Mutating a helical minibinder against a DUF1203 protein

A leucine in a loop between a helix and a strand sat in the middle of the site, with charged side chains on either flank. It belonged to the target, a DUF1203 domain-containing protein from Enterobacterales. All structures and binding outcomes here were predicted by computation, and none was measured in an assay.

Target sequence: MAYTIRGLDSREFTHLFGQDERYLALHLAVRKRADKNAGFPDRIALRDVPEGEYAILVNHAYQPAATPYSGRHAIYIHEGCTTQGVYQDEVPAYLTTRLLSLRAFNAAHMIITAEVTPGSEAEPLILQMLRQPETAYIHVHSARFGCYLCVIERS

Starting binder sequence: SPMDERVLWAYRQMEQLLADVQQLIAETGDAEDLAEFQEFEADYKYMIRVLEAEMAKRGLKPQ

Predicted starting complex, target first:
Amino acid sequence: MAYTIRGLDSREFTHLFGQDERYLALHLAVRKRADKNAGFPDRIALRDVPEGEYAILVNHAYQPAATPYSGRHAIYIHEGCTTQGVYQDEVPAYLTTRLLSLRAFNAAHMIITAEVTPGSEAEPLILQMLRQPETAYIHVHSARFGCYLCVIERS
Amino acid sequence: SPMDERVLWAYRQMEQLLADVQQLIAETGDAEDLAEFQEFEADYKYMIRVLEAEMAKRGLKPQ
């Protein structure tokens, strides 16, 4: 069973890049500079924003479907990033260092099962969840804060 | 005007988000969660000040 772990598409956020603080606030966003004391885990490349570069904190609809499981969350994105994180049959370090909440959705965007796992132990569970025919995709959240991180799909 | 409506809409959204994070701050007992929520709270207060300045320029008033 092949799978892909994928970050967000930067094209969803290019309208925010280079804009002033007023424009960002009108889009429920704010710019922050990364430094040695503040890690900003970028959801596009699935890496921390490099020190000295900028993150945008934005209220993002990670599940826009009109179901009881619709959801928005504050996420960081790397301003100016054009490289989407894509990992084929591999769990990136971005995930292996965290405690994860995995949420399997069906094609109707309803959660059919959910599990918590240390990210270092996630691959067998991902494969188990994807073997269920009803699983259309898996959303990954940080288990502690509940923040959306990325999506996992069969490939 | 469409821009006036956008400014007021954003202000109301940010006020709700601020109230939500203030509730989380009041309820959380974990030090790492608290620090994260307080950073969000500071950001949201800043964004509200930006929107209030824009509202003042346009002669708009909050509800």

The binder had 63 residues and two helices. Its first helix lay against that leucine, the target's Leu28, and nearby Leu26. Its second ran from the target's Arg144 and Phe145, past Lys32 and Val30, to Glu21 and Arg22. All mutations were in the binder, each step building on the best design so far.

The first step, Y46R, performed about as well as the start in silico. Tyr46, in the second helix, had hydrogen-bonded to the target's Glu21 and rested against Glu21 and Val30. Arginine formed a salt bridge with Glu21 and a hydrogen bond to the target's backbone at Arg31. The new polar contacts apparently only offset what the ring had offered, and tyrosine stayed.

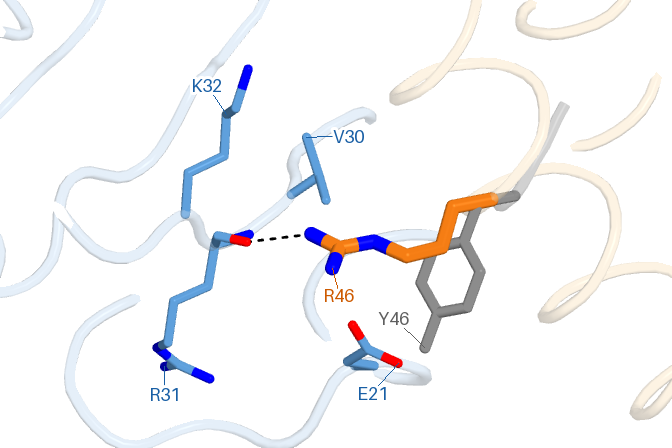
Y46R, with the old side chain in gray, the new one in orange, and target residues Glu21, Val30, Arg31 and Lys32 in blue. The close-ups each come from a single predicted structure, whose polar contacts are dashed; the description keeps to bonds found in a majority of the models.

R6I+M14I was predicted to be severely damaging and was dropped. In the first helix, Arg6 had hydrogen-bonded to the backbone of the target's Leu26, and Met14 had leaned on Leu28. The mutant could not be placed reliably on the target. Isoleucine's side chain cannot hydrogen-bond and is stiffer than methionine's, so either mutation could have been responsible.

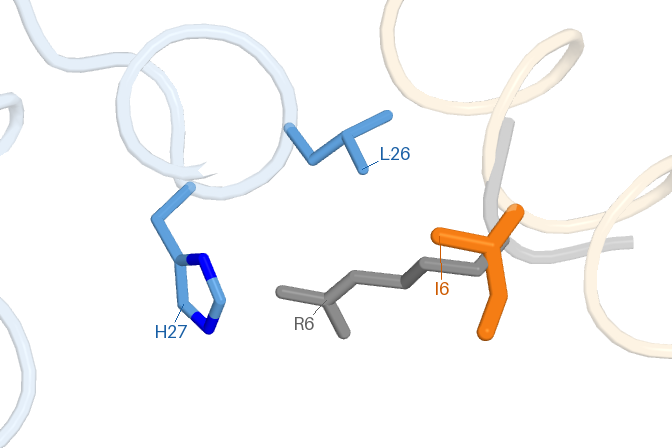
R6I beside the target's Leu26 and His27.

A10L was expected to be a far weaker binder. Ala10, in the first helix, had sat against the target's Leu26, and with leucine no dependable binding mode emerged. The helix probably approached too closely here to admit a larger side chain. Alanine was retained.

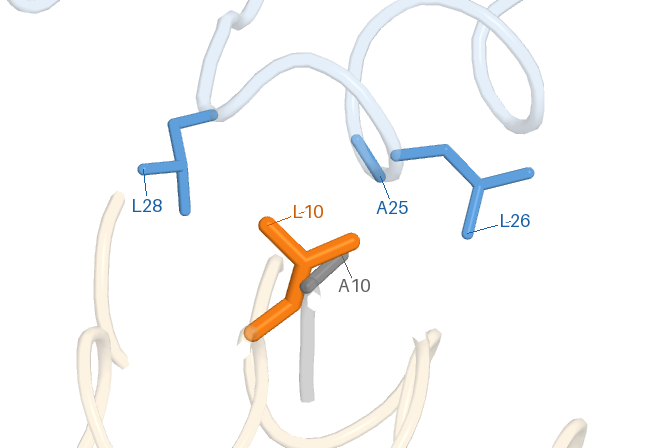
A10L near the target's Ala25, Leu26 and Leu28.

Next, E36L+D43Y underperformed badly in silico and was set aside. In the second helix, Glu36 had touched the target's Phe145, while Asp43 had lain against Val30 and Lys32 and formed a salt bridge with the lysine. The mutant's position on the target was uncertain. Losing that bridge or adding bulk might have mattered, but the mutations could not be separated.

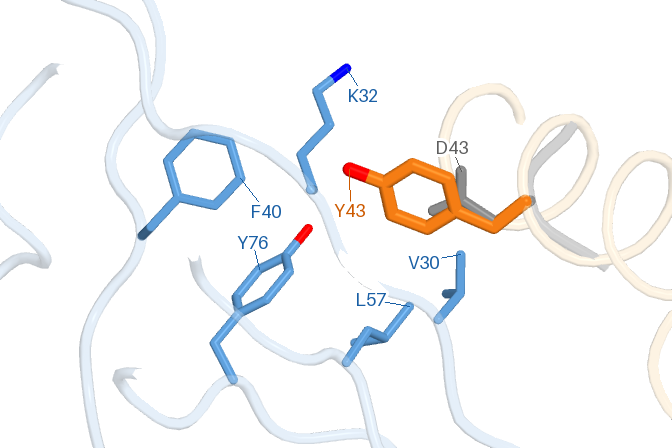
D43Y with the target's Val30, Lys32, Phe40, Leu57 and Tyr76.

V50I outperformed the start in silico and became the best design so far. Val50, in the second helix, had contacted the target's Arg22 and Ala25. Isoleucine kept both and reached Glu21, although the binder's Tyr46 stopped packing there. The extra carbon plausibly filled space against the target's helix, where even charged residues offer nonpolar stems.

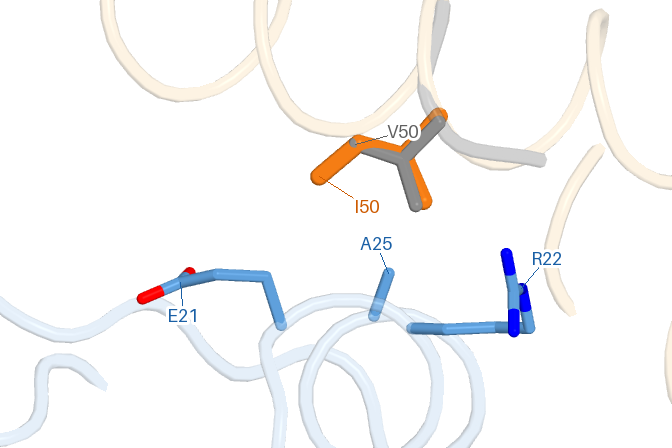
V50I against the target's Glu21, Arg22 and Ala25.

W9Y+E54Q was expected to hurt greatly and was not kept. Trp9, in the first helix, had covered the target's Leu28, whereas tyrosine made no lasting contact. In the second helix, Glu54 lost its salt bridge with the target's Arg22, though glutamine touched that residue and hydrogen-bonded to its backbone. The binder's Arg6 also lost its hydrogen bond, and Asp30 its bridge to the target's Arg144. Neither mutation could be blamed individually.

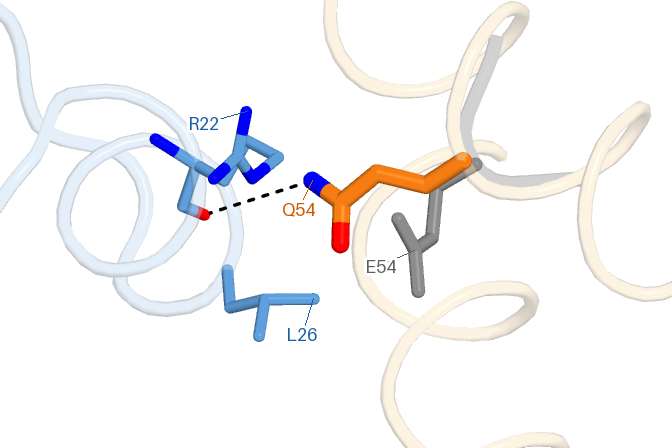
E54Q near the target's Arg22 and Leu26.

E39S was predicted to be tolerated, with little change. The salt bridge from Glu39, in the second helix, to the target's Lys32 became a hydrogen bond from serine. The binder's Asp43 also paired with this lysine, which may have made the second acid dispensable. Glu39 remained.

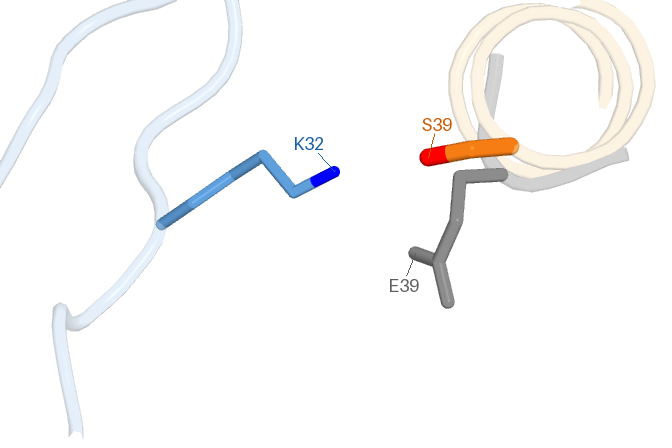
E39S beside the target's Lys32.

With D43G, the design was expected to be a much weaker binder. Glycine barely reached the target's Val30 and Lys32, giving up the aspartate's packing and salt bridge. Glycine also tends to destabilize helices. Contacts gained elsewhere, including the binder's Phe40 against the target's Tyr76, evidently did not compensate, and the mutation was discarded.

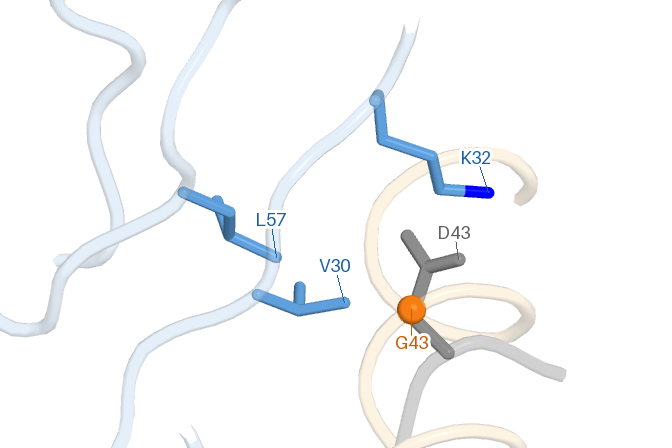
D43G with the target's Val30, Lys32 and Leu57.

D43N was predicted to be highly damaging too. Asparagine, nearly the same shape as aspartate, still lay against the target's Val30 and Lys32 and added Leu57, but offered the lysine only a neutral hydrogen bond. Some contacts around the target's Phe145 also shifted. Taken with glycine, this suggested that the negative charge itself mattered, and Asp43 stayed.

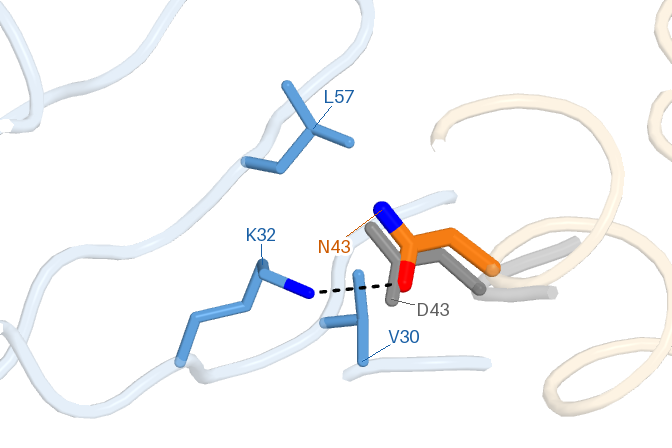
D43N with the target's Val30, Lys32 and Leu57.

M14W+L17F, in the first helix, was expected to help and became the best design so far. Where Met14 had touched only the target's Leu28, tryptophan spread over Ala25, Leu28, Ala29 and Val30 and hydrogen-bonded to the backbone of Ala25. Leu17 had merely grazed the target's Asn59, while phenylalanine settled against Leu28. Broader cover of this nonpolar patch probably outweighed losses elsewhere, such as the binder's Glu36 leaving the target's Phe145. Credit belonged to the pair, since neither was tried alone.

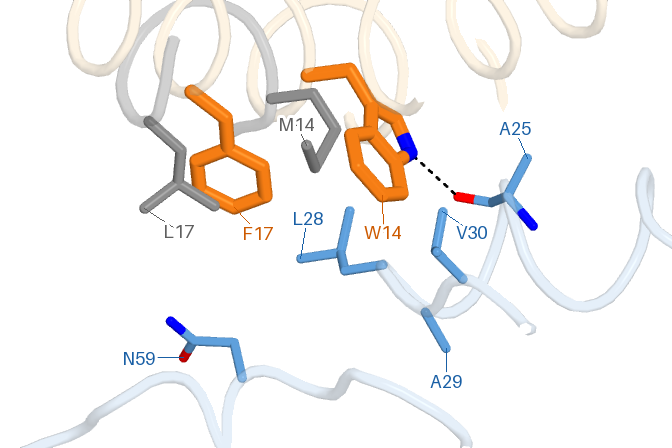
M14W+L17F with the target's Ala25, Leu28, Ala29, Val30 and Asn59.

E39S, repeated on this new background, was again predicted to be neutral. Serine once more replaced the salt bridge to the target's Lys32 with a hydrogen bond, supporting the idea that this position did not need a charge. It was not adopted.

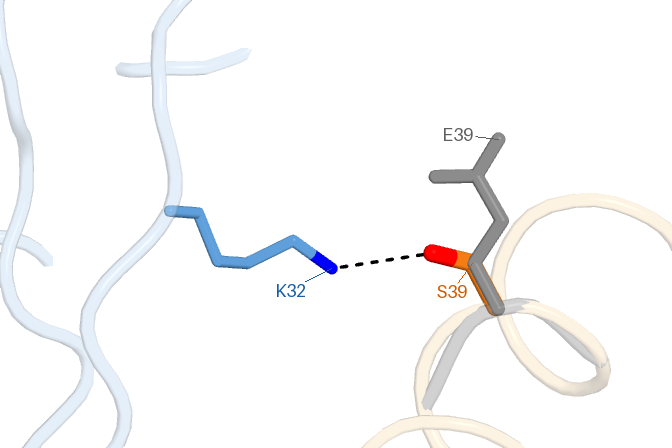
E39S and the target's Lys32.

R6W+W14Y underperformed by a wide margin in silico and was abandoned. It removed the arginine that bonded to the backbone of the target's Leu26 and shrank the ring spanning Ala25 and Leu28 through Val30. No trustworthy complex was modelled, so the cause remained open. Both pairs that replaced the binder's Arg6 had fared poorly, but both also altered position 14.

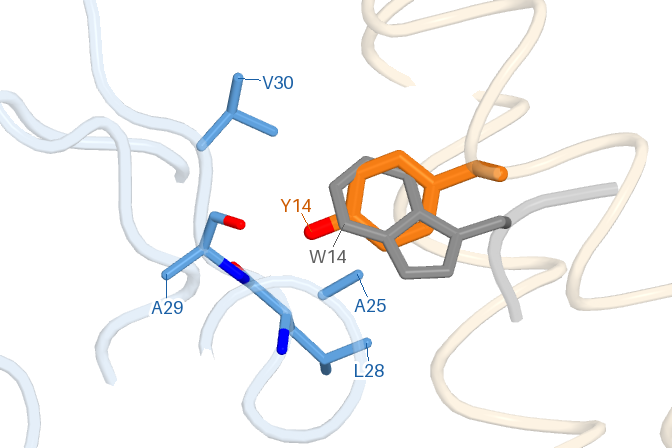
W14Y near the target's Ala25, Leu28, Ala29 and Val30.

M47A was expected to be a weaker binder. Met47, in the second helix, had nestled against the target's Leu24, Ala25 and Val30. Alanine only brushed the latter two, and the binder's Tyr46 lost its hydrogen bond to the target's Glu21. The short side chain likely left a nonpolar gap, so methionine was kept.

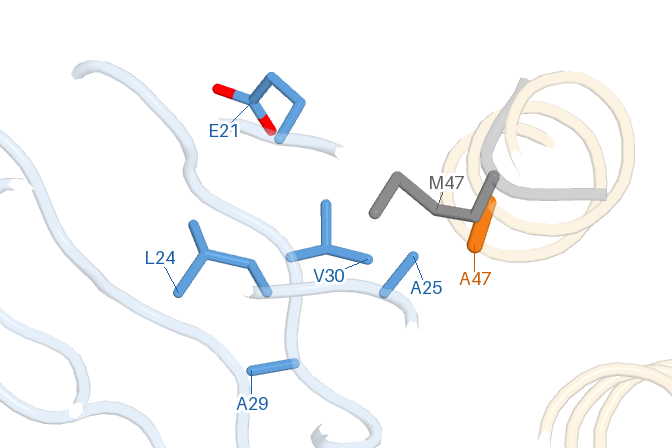
M47A with the target's Glu21, Leu24, Ala25, Ala29 and Val30.

The step M3N+I50Y was predicted to be very damaging and went no further. Met3, in the first helix, had hardly touched the target's Leu26, and asparagine held no contact. Tyrosine kept Ile50's contacts with the target's Glu21 and Arg22, adding Ala25 and a hydrogen bond to the Arg22 backbone. However, the binder's Met47 left the target's Leu24, and Leu51 left Leu26. The ring may have displaced its neighbors, though M3N could have contributed.

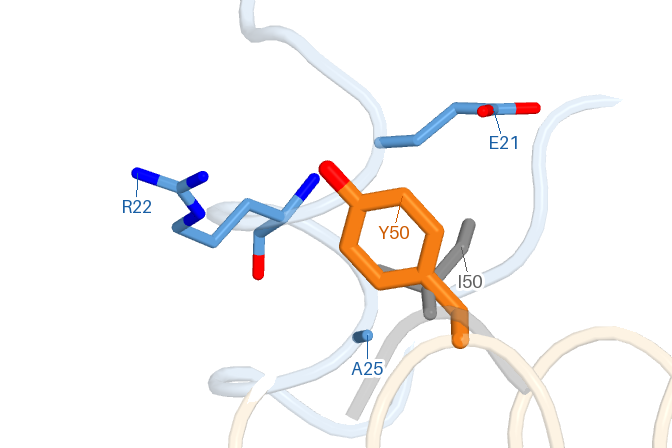
I50Y against the target's Glu21, Arg22 and Ala25.

E41R+Y46R, in the second helix, roughly matched the best design so far in silico. Position 41 had no persistent target contact with either side chain. At 46, arginine traded the tyrosine's hydrogen bond and packing for a salt bridge with the target's Glu21, apparently an even exchange again. Neither mutation was carried forward.

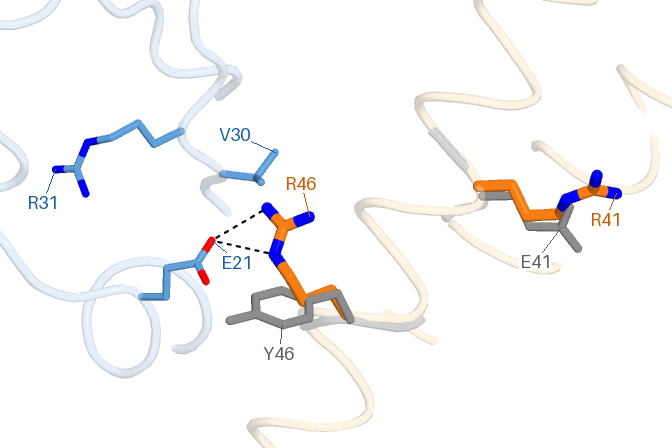
E41R+Y46R with the target's Glu21, Val30 and Arg31.

M47R+L51F was expected to hurt severely and was rejected. In the second helix, Met47 had contacted the target's Leu24, Ala25 and Val30, and Leu51 had met Ala25 and Leu26. The mutant found no convincing placement. A charge on this nonpolar surface, crowding by the phenyl ring, or both might have explained it.

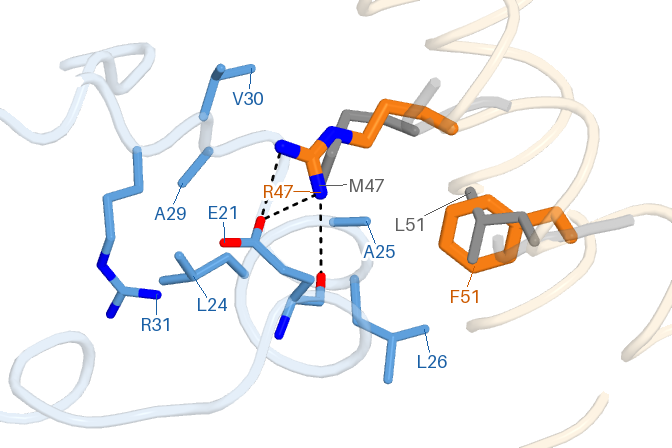
M47R+L51F near the target's Leu24, Ala25, Leu26 and Val30.

The best design overall carried M14W+L17F+V50I. It was expected to be a far stronger binder than the start, and its interface was modelled with confidence.

Final binder sequence: SPMDERVLWAYRQWEQFLADVQQLIAETGDAEDLAEFQEFEADYKYMIRILEAEMAKRGLKPQ

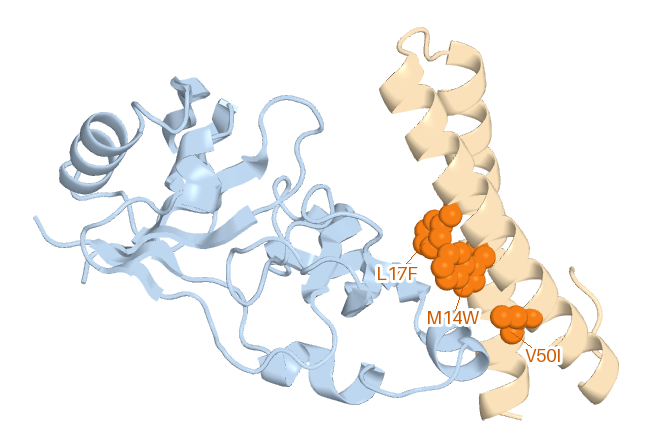
The final complex, with the target in pale blue, the binder in pale orange and the side chains that differ from the start as orange spheres.

The predictions favored a close nonpolar fit over the target from Leu24 to Val30. On the binder, that meant aromatic Trp14 and Phe17 joining Trp9 around the target's Leu28, a small Ala10 against Leu26, a long nonpolar Met47, and a medium-sized Ile50 against the target's helix. They also favored a negative charge at binder position 43, facing the target's Lys32. Position 39 accepted serine, and 46 accepted tyrosine or arginine opposite the target's Glu21.

The predictions argued against enlarging binder residue 10, shortening 47 or neutralizing 43. On evidence from paired mutations only, they also favored keeping Arg6, Trp9, Leu51 and Glu54, and avoiding a charge at 47 or a bulky ring at 50.